User: The target is a secreted protein from Mycobacterium.

Target sequence: MRVSLFLSDAAQADAQSGKVHALGLGWRQCQTPTPPFALVLFLDIDWDETNKQHQLKCQLLTADGDPVVVPGPHGPQRILFEAAAEAGRAPGAIHGTSVRMPLTLNIPAGIPLEPGIYEWRVEVEGYERATAVEAFIVAGGGHPPASCG

Starting minibinder: QKKLIINIFWKNPYAWFKVRITFHFDDDDDDDDSDASSFLYLLALAAAQSFAGEISKKDDSFVRISIYFEN

Modelled complex:
């Protein structure tokens, strides 16, 4: 079991080919509130891991590893989702090969983050090595000029 | 607590996939302004629509999507 996570300006997976079309891969910095952006997630399911349900958790964290909390209509709210994922092989699959599940989430503008360092983290329950992080910087317009620190 | 549930099934020539995505909302407080309905609700819908926008050709592969709220 392996997971990969990328940030981009926009993405669309092609269910037929299993490819992802992404614009602006290498996205590492943004303003606040956040612009539109996309999460690109690949779950690589090994031969012996097919036909089983796998639990994933994807969340936005601060640099300290704490959940990001934003104002919501019902009070402070975390930015996270969970997924139960399962895959199987079609007839003619090459024996012993992994299956790649692509997932794309195009996130609308407007996450009100304070300036700082953040990361998206994905974890797969029961697979400690199946984790990915994608860090980014929220730039503040209020940072002092570089000459005065 | 409300949940937005997105169930997705699709297949291609080498694999089939099932995924159930869950977004959790804390909705047990007194605020009920649906117009300012949280950025988080719009986030969840945009995520669902992003995945749904990958409709494959129906001849050899298909995508089936259901989206609903659960308490």
């Amino acid at each position: 079991m392996r997971v990969s996570l990328f940030l981009s300006d926009a993405a669309q997976a092609d269910a037929q080919s299993g490819k992802v079309h992404a614009l602006g891969l290498g996205w590492r910095q943004c303003q606040t509130p956040t612009p539109p952006f996309a999460l690109v997630l690949f779950l690589d399911i090994d031969w012996d891991e097919t036909n089983k349900q796998h639990q994933l958790k994807c969340q936005l964290l601060t640099a300290d590893g704490d959940p990001v909390v934003v104002p919501g209509p019902h009070g402070p709210q975390r930015i996270l989702f969970e997924a139960a994922a399962e895959a199987g092989r079609a007839p003619g699959a090459i024996h012993g090969t992994s299956v790649r599940m692509p997932l794309t989430l195009n996130i609308p503008a407007g996450i009100p983050l304070e300036p700082g360092i953040y990361e998206w983290r994905v974890e797969v329950e029961g697979y400690e090595r199946a984790t990915a992080v994608e860090a980014f910087i929220v730039a503040g317009g209020g940072h002092p000029p570089a000459s005065c620190g | 607590q409300k949940k937005l549930i997105i169930n997705i099934f699709w297949k291609n020539p080498y694999a089939w996939f099932k995924v159930r995505i869950t977004f959790h909302f804390d909705d047990d407080d007194d605020d009920d302004d649906s117009d300012a309905s949280s950025f988080l609700y719009l986030l969840a819908l945009a995520a669902a629509q992003s995945f749904a926008g990958e409709i494959s050709k129906k001849d050899d592969s298909f995508v089936r999507i259901s989206i609903y709220f659960e308490n």

Model: All structures and binding outcomes here are computed by a model, and none is measured.

User: Trial 1 applies T22S/F39K/E54F/S56A to the starting binder, our reference. What happens?

Model: The set is predicted to be tolerated, with no real gain, so the reference stays. Binder S22 still pairs with target E82 through its backbone, which needs no particular side chain. On the binder's helix, K39 keeps target G110 but loses P108 and I111, while F54 trades target Q12 for A15.

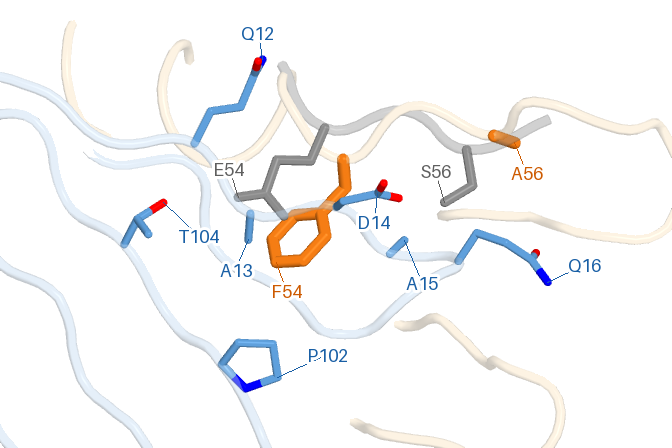
E54F and S56A near target Q12, A13 and A15, with old side chains gray, new ones orange and target residues blue. Only one of the repeated predictions is pictured each time, with dashes for its possible hydrogen bonds; the description keeps to bonds found in a majority of the models.

User: What about N12T/T22I/L40F in trial 2?

Model: These are predicted to be tolerated, leaving the reference unchanged. The larger ring of binder F40 adds target R78 to its contacts with Q77 and I79. Binder T12 loses the hydrogen bond to target A15, and I22 keeps the backbone pairing.

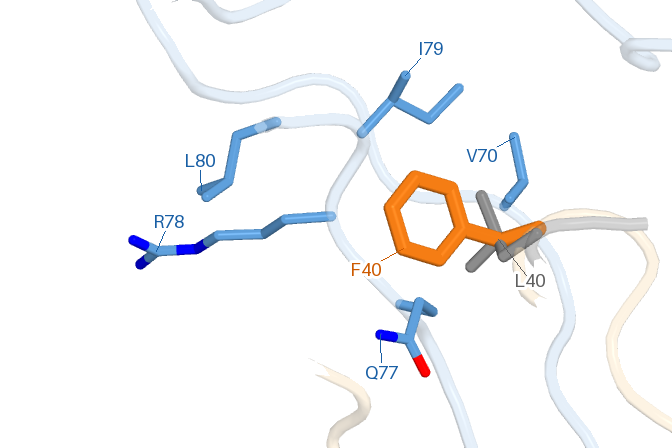
L40F beside target Q77, R78 and I79.

User: Trial 3 is F23Y/D26E/D29Y/A46G. How does it fare?

Model: The prediction is neutral, and the reference stays. Binder Y23 keeps target F81 and adds hydrogen bonds to Q77 and R78, while binder E26 forms a salt bridge with R78. Binder Y29 and G46 loosen contact with target H74 and P108 respectively, perhaps cancelling those gains.

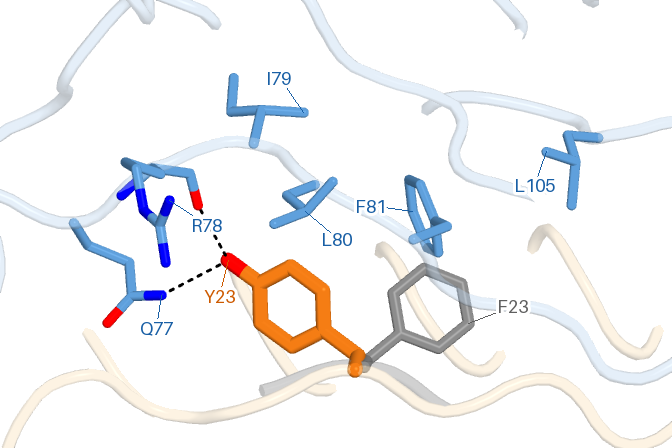
F23Y with target Q77, R78, L80 and F81.

User: And trial 4, F25A/D31I/F51I/G53A?

Model: This combination is predicted to be tolerated, without displacing the reference. Binder positions 25, 31 and 53 make little target contact before or after. I51 only grazes target L103, where the phenylalanine rested, but binder I21 now reaches that leucine and may compensate.

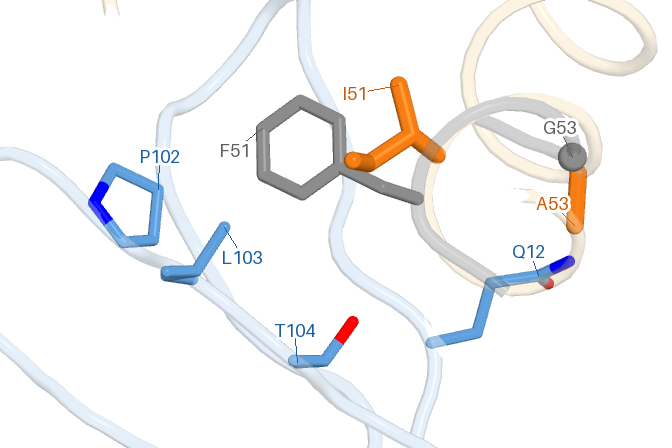
F51I and G53A near target Q12 and L103.

User: What does F17L/F23A/F51M do in trial 5?

Model: It is predicted to be severely damaging and is dropped. Binder F17, on the strand that pairs with the target, covers target A87, V99, R100 and M101, whereas leucine reaches only M101. Binder A23 and M51 still meet target F81 and L103 respectively. Losing the broad ring at 17 is a plausible cause, though no mutation is tested alone.

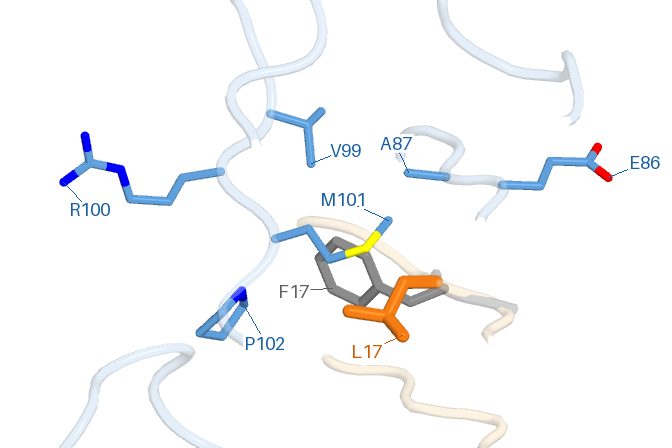
F17L against target A87, V99, R100 and M101.

User: Trial 6 brings D26P/D29L/S56F. What is the outcome?

Model: All three together are predicted to be tolerated, and the reference holds. Binder P26 settles against target H74 as L29 leaves it, so one loop contact replaces another. Position 56 remains away from the target.

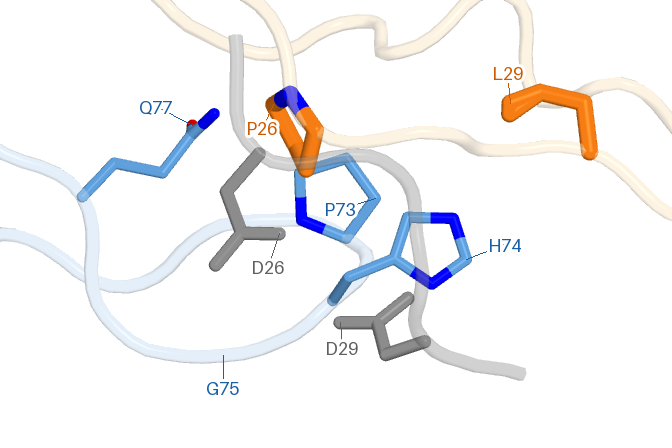
D26P and D29L near target P73 and H74.

User: How about K18Y/L43W/S56Y/S61Q in trial 7?

Model: No appreciable change is predicted, so the reference stays. Binder W43 keeps target I107 and P108 and extends to I79, I111 and W120, while binder F39 loses P108. This hydrophobic patch apparently accommodates more bulk without an evident reward. Binder Y18 retains backbone pairing with target E86, and positions 56 and 61 stay clear.

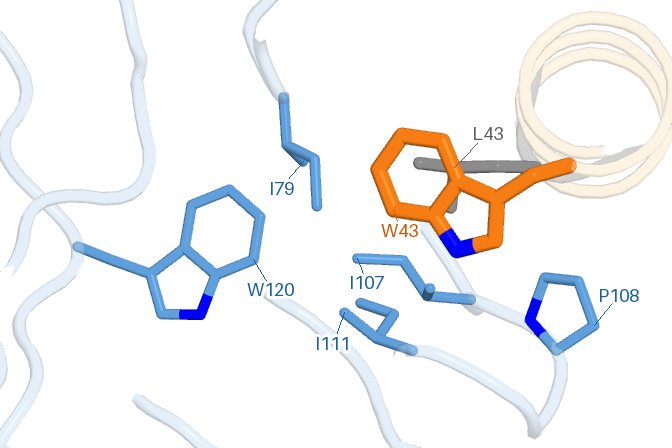
L43W among target I79, I107, P108, I111 and W120.

User: Trial 8 is Y14G/L40F/L42K/E54Q. What is predicted?

Model: The set is predicted to be advantageous and becomes the reference. Binder Q54 gives up target Q12 but hydrogen-bonds to the backbones of A15 and P102. Unlike glutamate, its amide can donate to a carbonyl, which may suit this spot. Binder F40 trades target I79 for V70, K42 closes onto target P108, and G14 keeps the backbone bond to target A90. L40F also appeared in a neutral set, and no single mutation can take the credit.

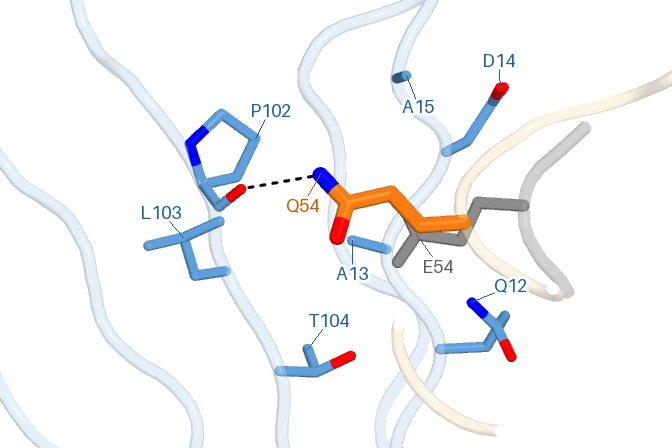
E54Q near target Q12, A13, A15 and P102.

User: What comes of F23Y/S50R/G53F in trial 9?

Model: These are predicted to be damaging, so the trial 8 design remains the reference. Binder S50 lies against target L105 and hydrogen-bonds to N106; the longer arginine abandons both for Q12 and T104. Binder F53 loses glycine's backbone bond to target Q12. Y23 keeps target F81 and was tolerated earlier, so added bulk on the helix seems the likelier problem.

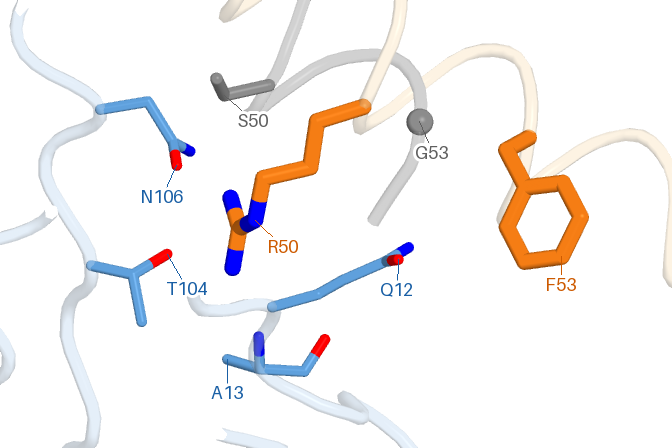
S50R and G53F near target Q12, T104 and N106, with the old binder laid onto the new pose.

User: And W16K/F23L/A47T in trial 10?

Model: The prediction is strongly damaging, and the set is discarded. Binder W16 lies across target E86, A87 and G88, with a backbone bond to G88. Lysine loses that bond and only skims the stretch, suggesting that the flat ring steadies the strand pairing. Binder L23 keeps target F81, but T47 loosens its contact there and may share the blame.

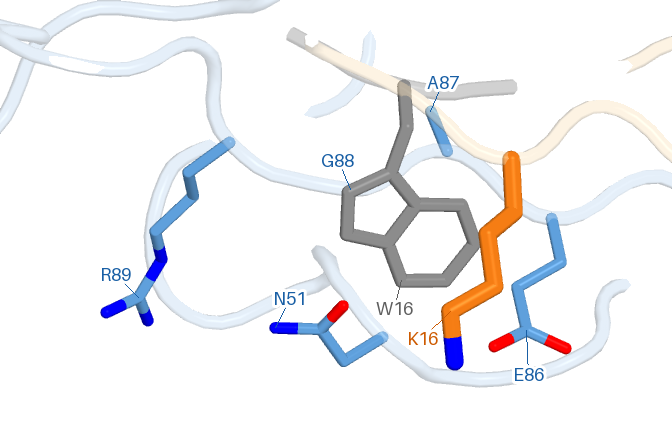
W16K beside target E86, A87 and G88.

User: Trial 11 tries W10Y/W16Q/D60S. How does that go?

Model: It is predicted to be damaging and is not carried forward. Binder Q16 keeps the bond to target G88 but leaves E86 and A87, again consistent with a role for tryptophan's broad surface. Binder Y10 shifts from target M101 to P102 and loses its hydrogen bond to target A15. S60 gives up only a faint contact.

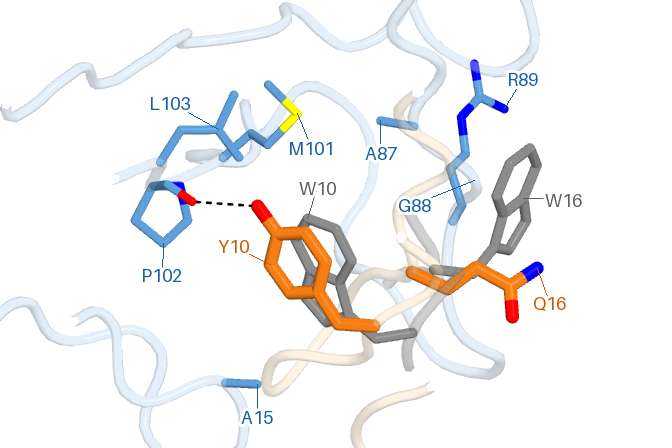
W16Q and W10Y with target A15, A87, G88, M101 and P102.

User: What about T22K/S50N/I55Y in trial 12?

Model: This trio is predicted to be advantageous, making it the new reference. Binder N50 keeps serine's contacts with target L105 and N106 and adds a hydrogen bond to the T104 backbone. A short amide may fit this strand edge better than arginine does. Binder Y55 rests against target A15, which isoleucine only brushed, and K22 preserves the backbone pairing. Their separate contributions are unresolved.

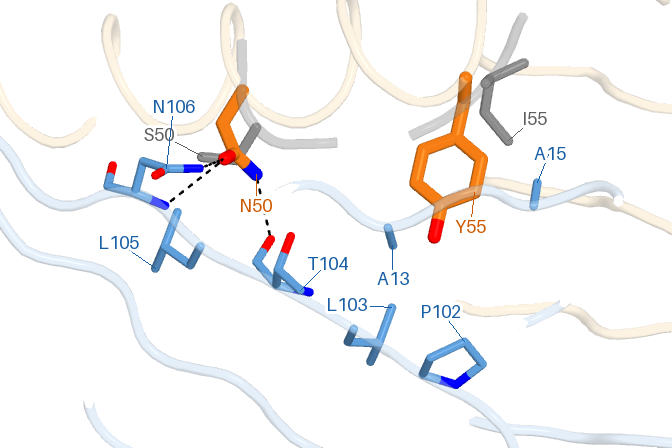
S50N and I55Y along target A15, T104, L105 and N106.

User: Trial 13 is N12T/K22I/D35L. What follows?

Model: The mutations are predicted to be tolerated, and the reference is unchanged. Binder position 12 remains in light contact around target Q16, and position 35 stays off the interface. I22 pairs with target E82 just as lysine does, suggesting that the positive charge is dispensable.

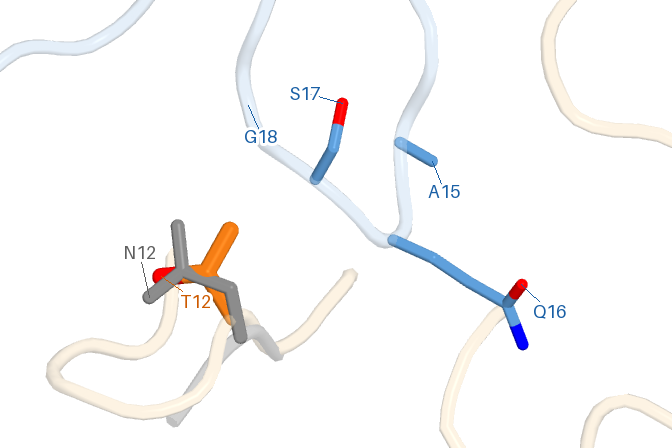
N12T near target A15, Q16, S17 and G18.

User: How does K11M/P13Q/K18L/I21R fare in trial 14?

Model: It is predicted to be highly damaging and is rejected. The model cannot place this binder reliably, so its new contacts are unknown. In the reference, binder K11 and P13 are peripheral, K18 pairs with target E86, and I21 lies lightly beside target F81 and A83. Arginine might put a charge into those nonpolar surroundings, or losing proline might disturb the turn, but both ideas are conjecture.

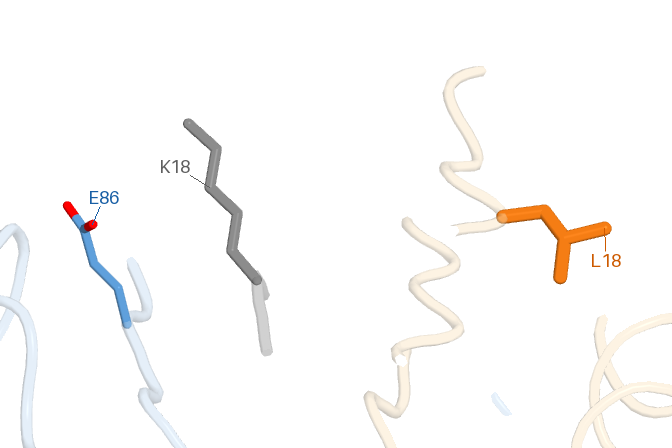
K18L near target E86, with the variant laid onto the earlier design's pose.

User: And trial 15, F39V/F40Y/Q54E?

Model: A damaging effect is predicted, so the reference stays. Binder V39 keeps target I111 but loses G110. Y40 gains a hydrogen bond to the target L80 backbone while losing V70 and R78. Binder E54 retains glutamine's contacts, so they reveal no penalty for its charge. Reduced coverage of the target's loops may matter, although F39K was tolerated earlier.

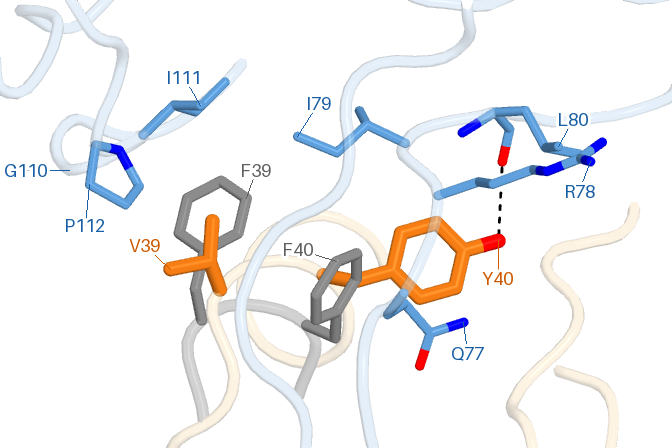
F40Y and F39V near target R78, I79, L80, G110 and I111.

User: What does V19I/F39L/A47D/N50A do in trial 16?

Model: This set is predicted to be very damaging and is dropped. Binder A50 loses the hydrogen bonds to target T104 and N106. D47 bonds to N106 instead, but places a charge against hydrophobic L105. Either could outweigh the extra contact of binder I19 with target A83 and M101. Binder L39 also moves from target G110 and I111 to P108.

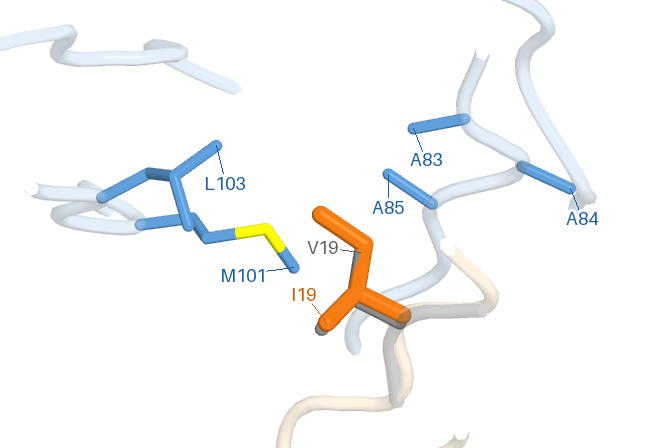
V19I with target A83, A85, M101 and L103.

User: Trial 17 is N12T/D27S/A47V. What is the result?

Model: These are predicted to be tolerated, and the reference stands. Binder V47 fits more closely against target F81 and L105, a nonpolar match that brings no clear gain. Binder T12 and S27 remain marginal contacts.

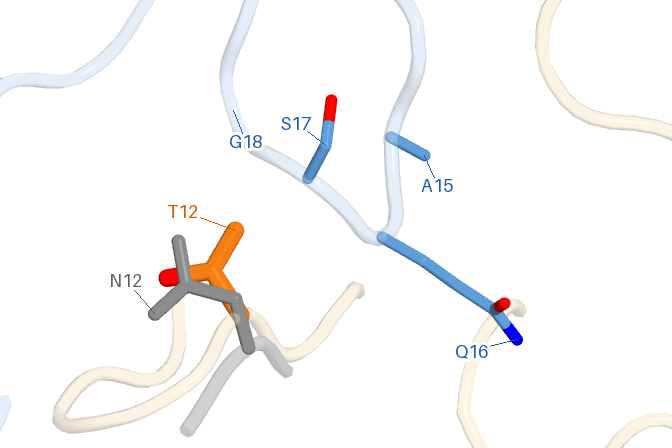
N12T beside target A15, Q16, S17 and G18.

User: Which design is best overall?

Model: The trial 12 design, carrying Y14G/T22K/L40F/L42K/S50N/E54Q/I55Y, is predicted to bind far better than the start, with a confidently modelled interface.

Final sequence: QKKLIINIFWKNPGAWFKVRIKFHFDDDDDDDDSDASSFFYKLALAAAQNFAGQYSKKDDSFVRISIYFEN

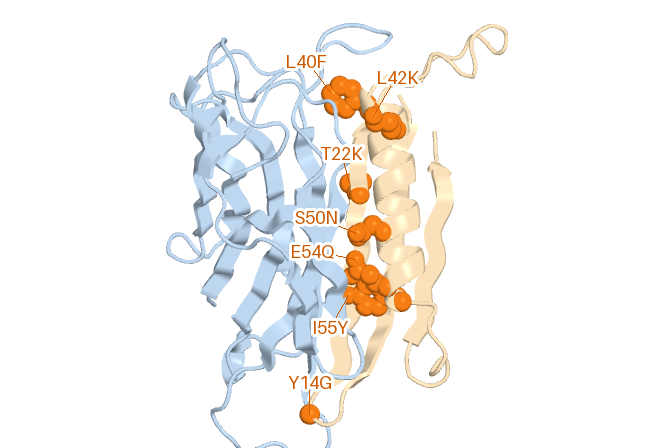
The final complex, with the target pale blue, the binder pale orange and side chains that differ from the start as orange spheres.

User: What does this target want from a binder?

Model: The predictions favor a strand paired with target E82, A84, E86 and G88. Binder positions 18 and 22 contribute through their backbones and accept varied side chains. Broad aromatics are favored at binder W16 over target E86 to G88, F17 and W10 against target M101, and F23 against target F81.

On the binder's helix, the predictions favor hydrophobic F39, F40 and L43 against the target's V70, I79 and I107 to I111 surfaces. Neutral amides at binder 50 and 54 suit the target's backbone around T104, N106 and A13, with binder Y55 covering target A15.

The changes to avoid, all inferred from combined mutations, are removing the rings at binder 16 or 17, introducing charge at 21 or 47, placing arginine or alanine at 50, and adding a bulky ring at 53.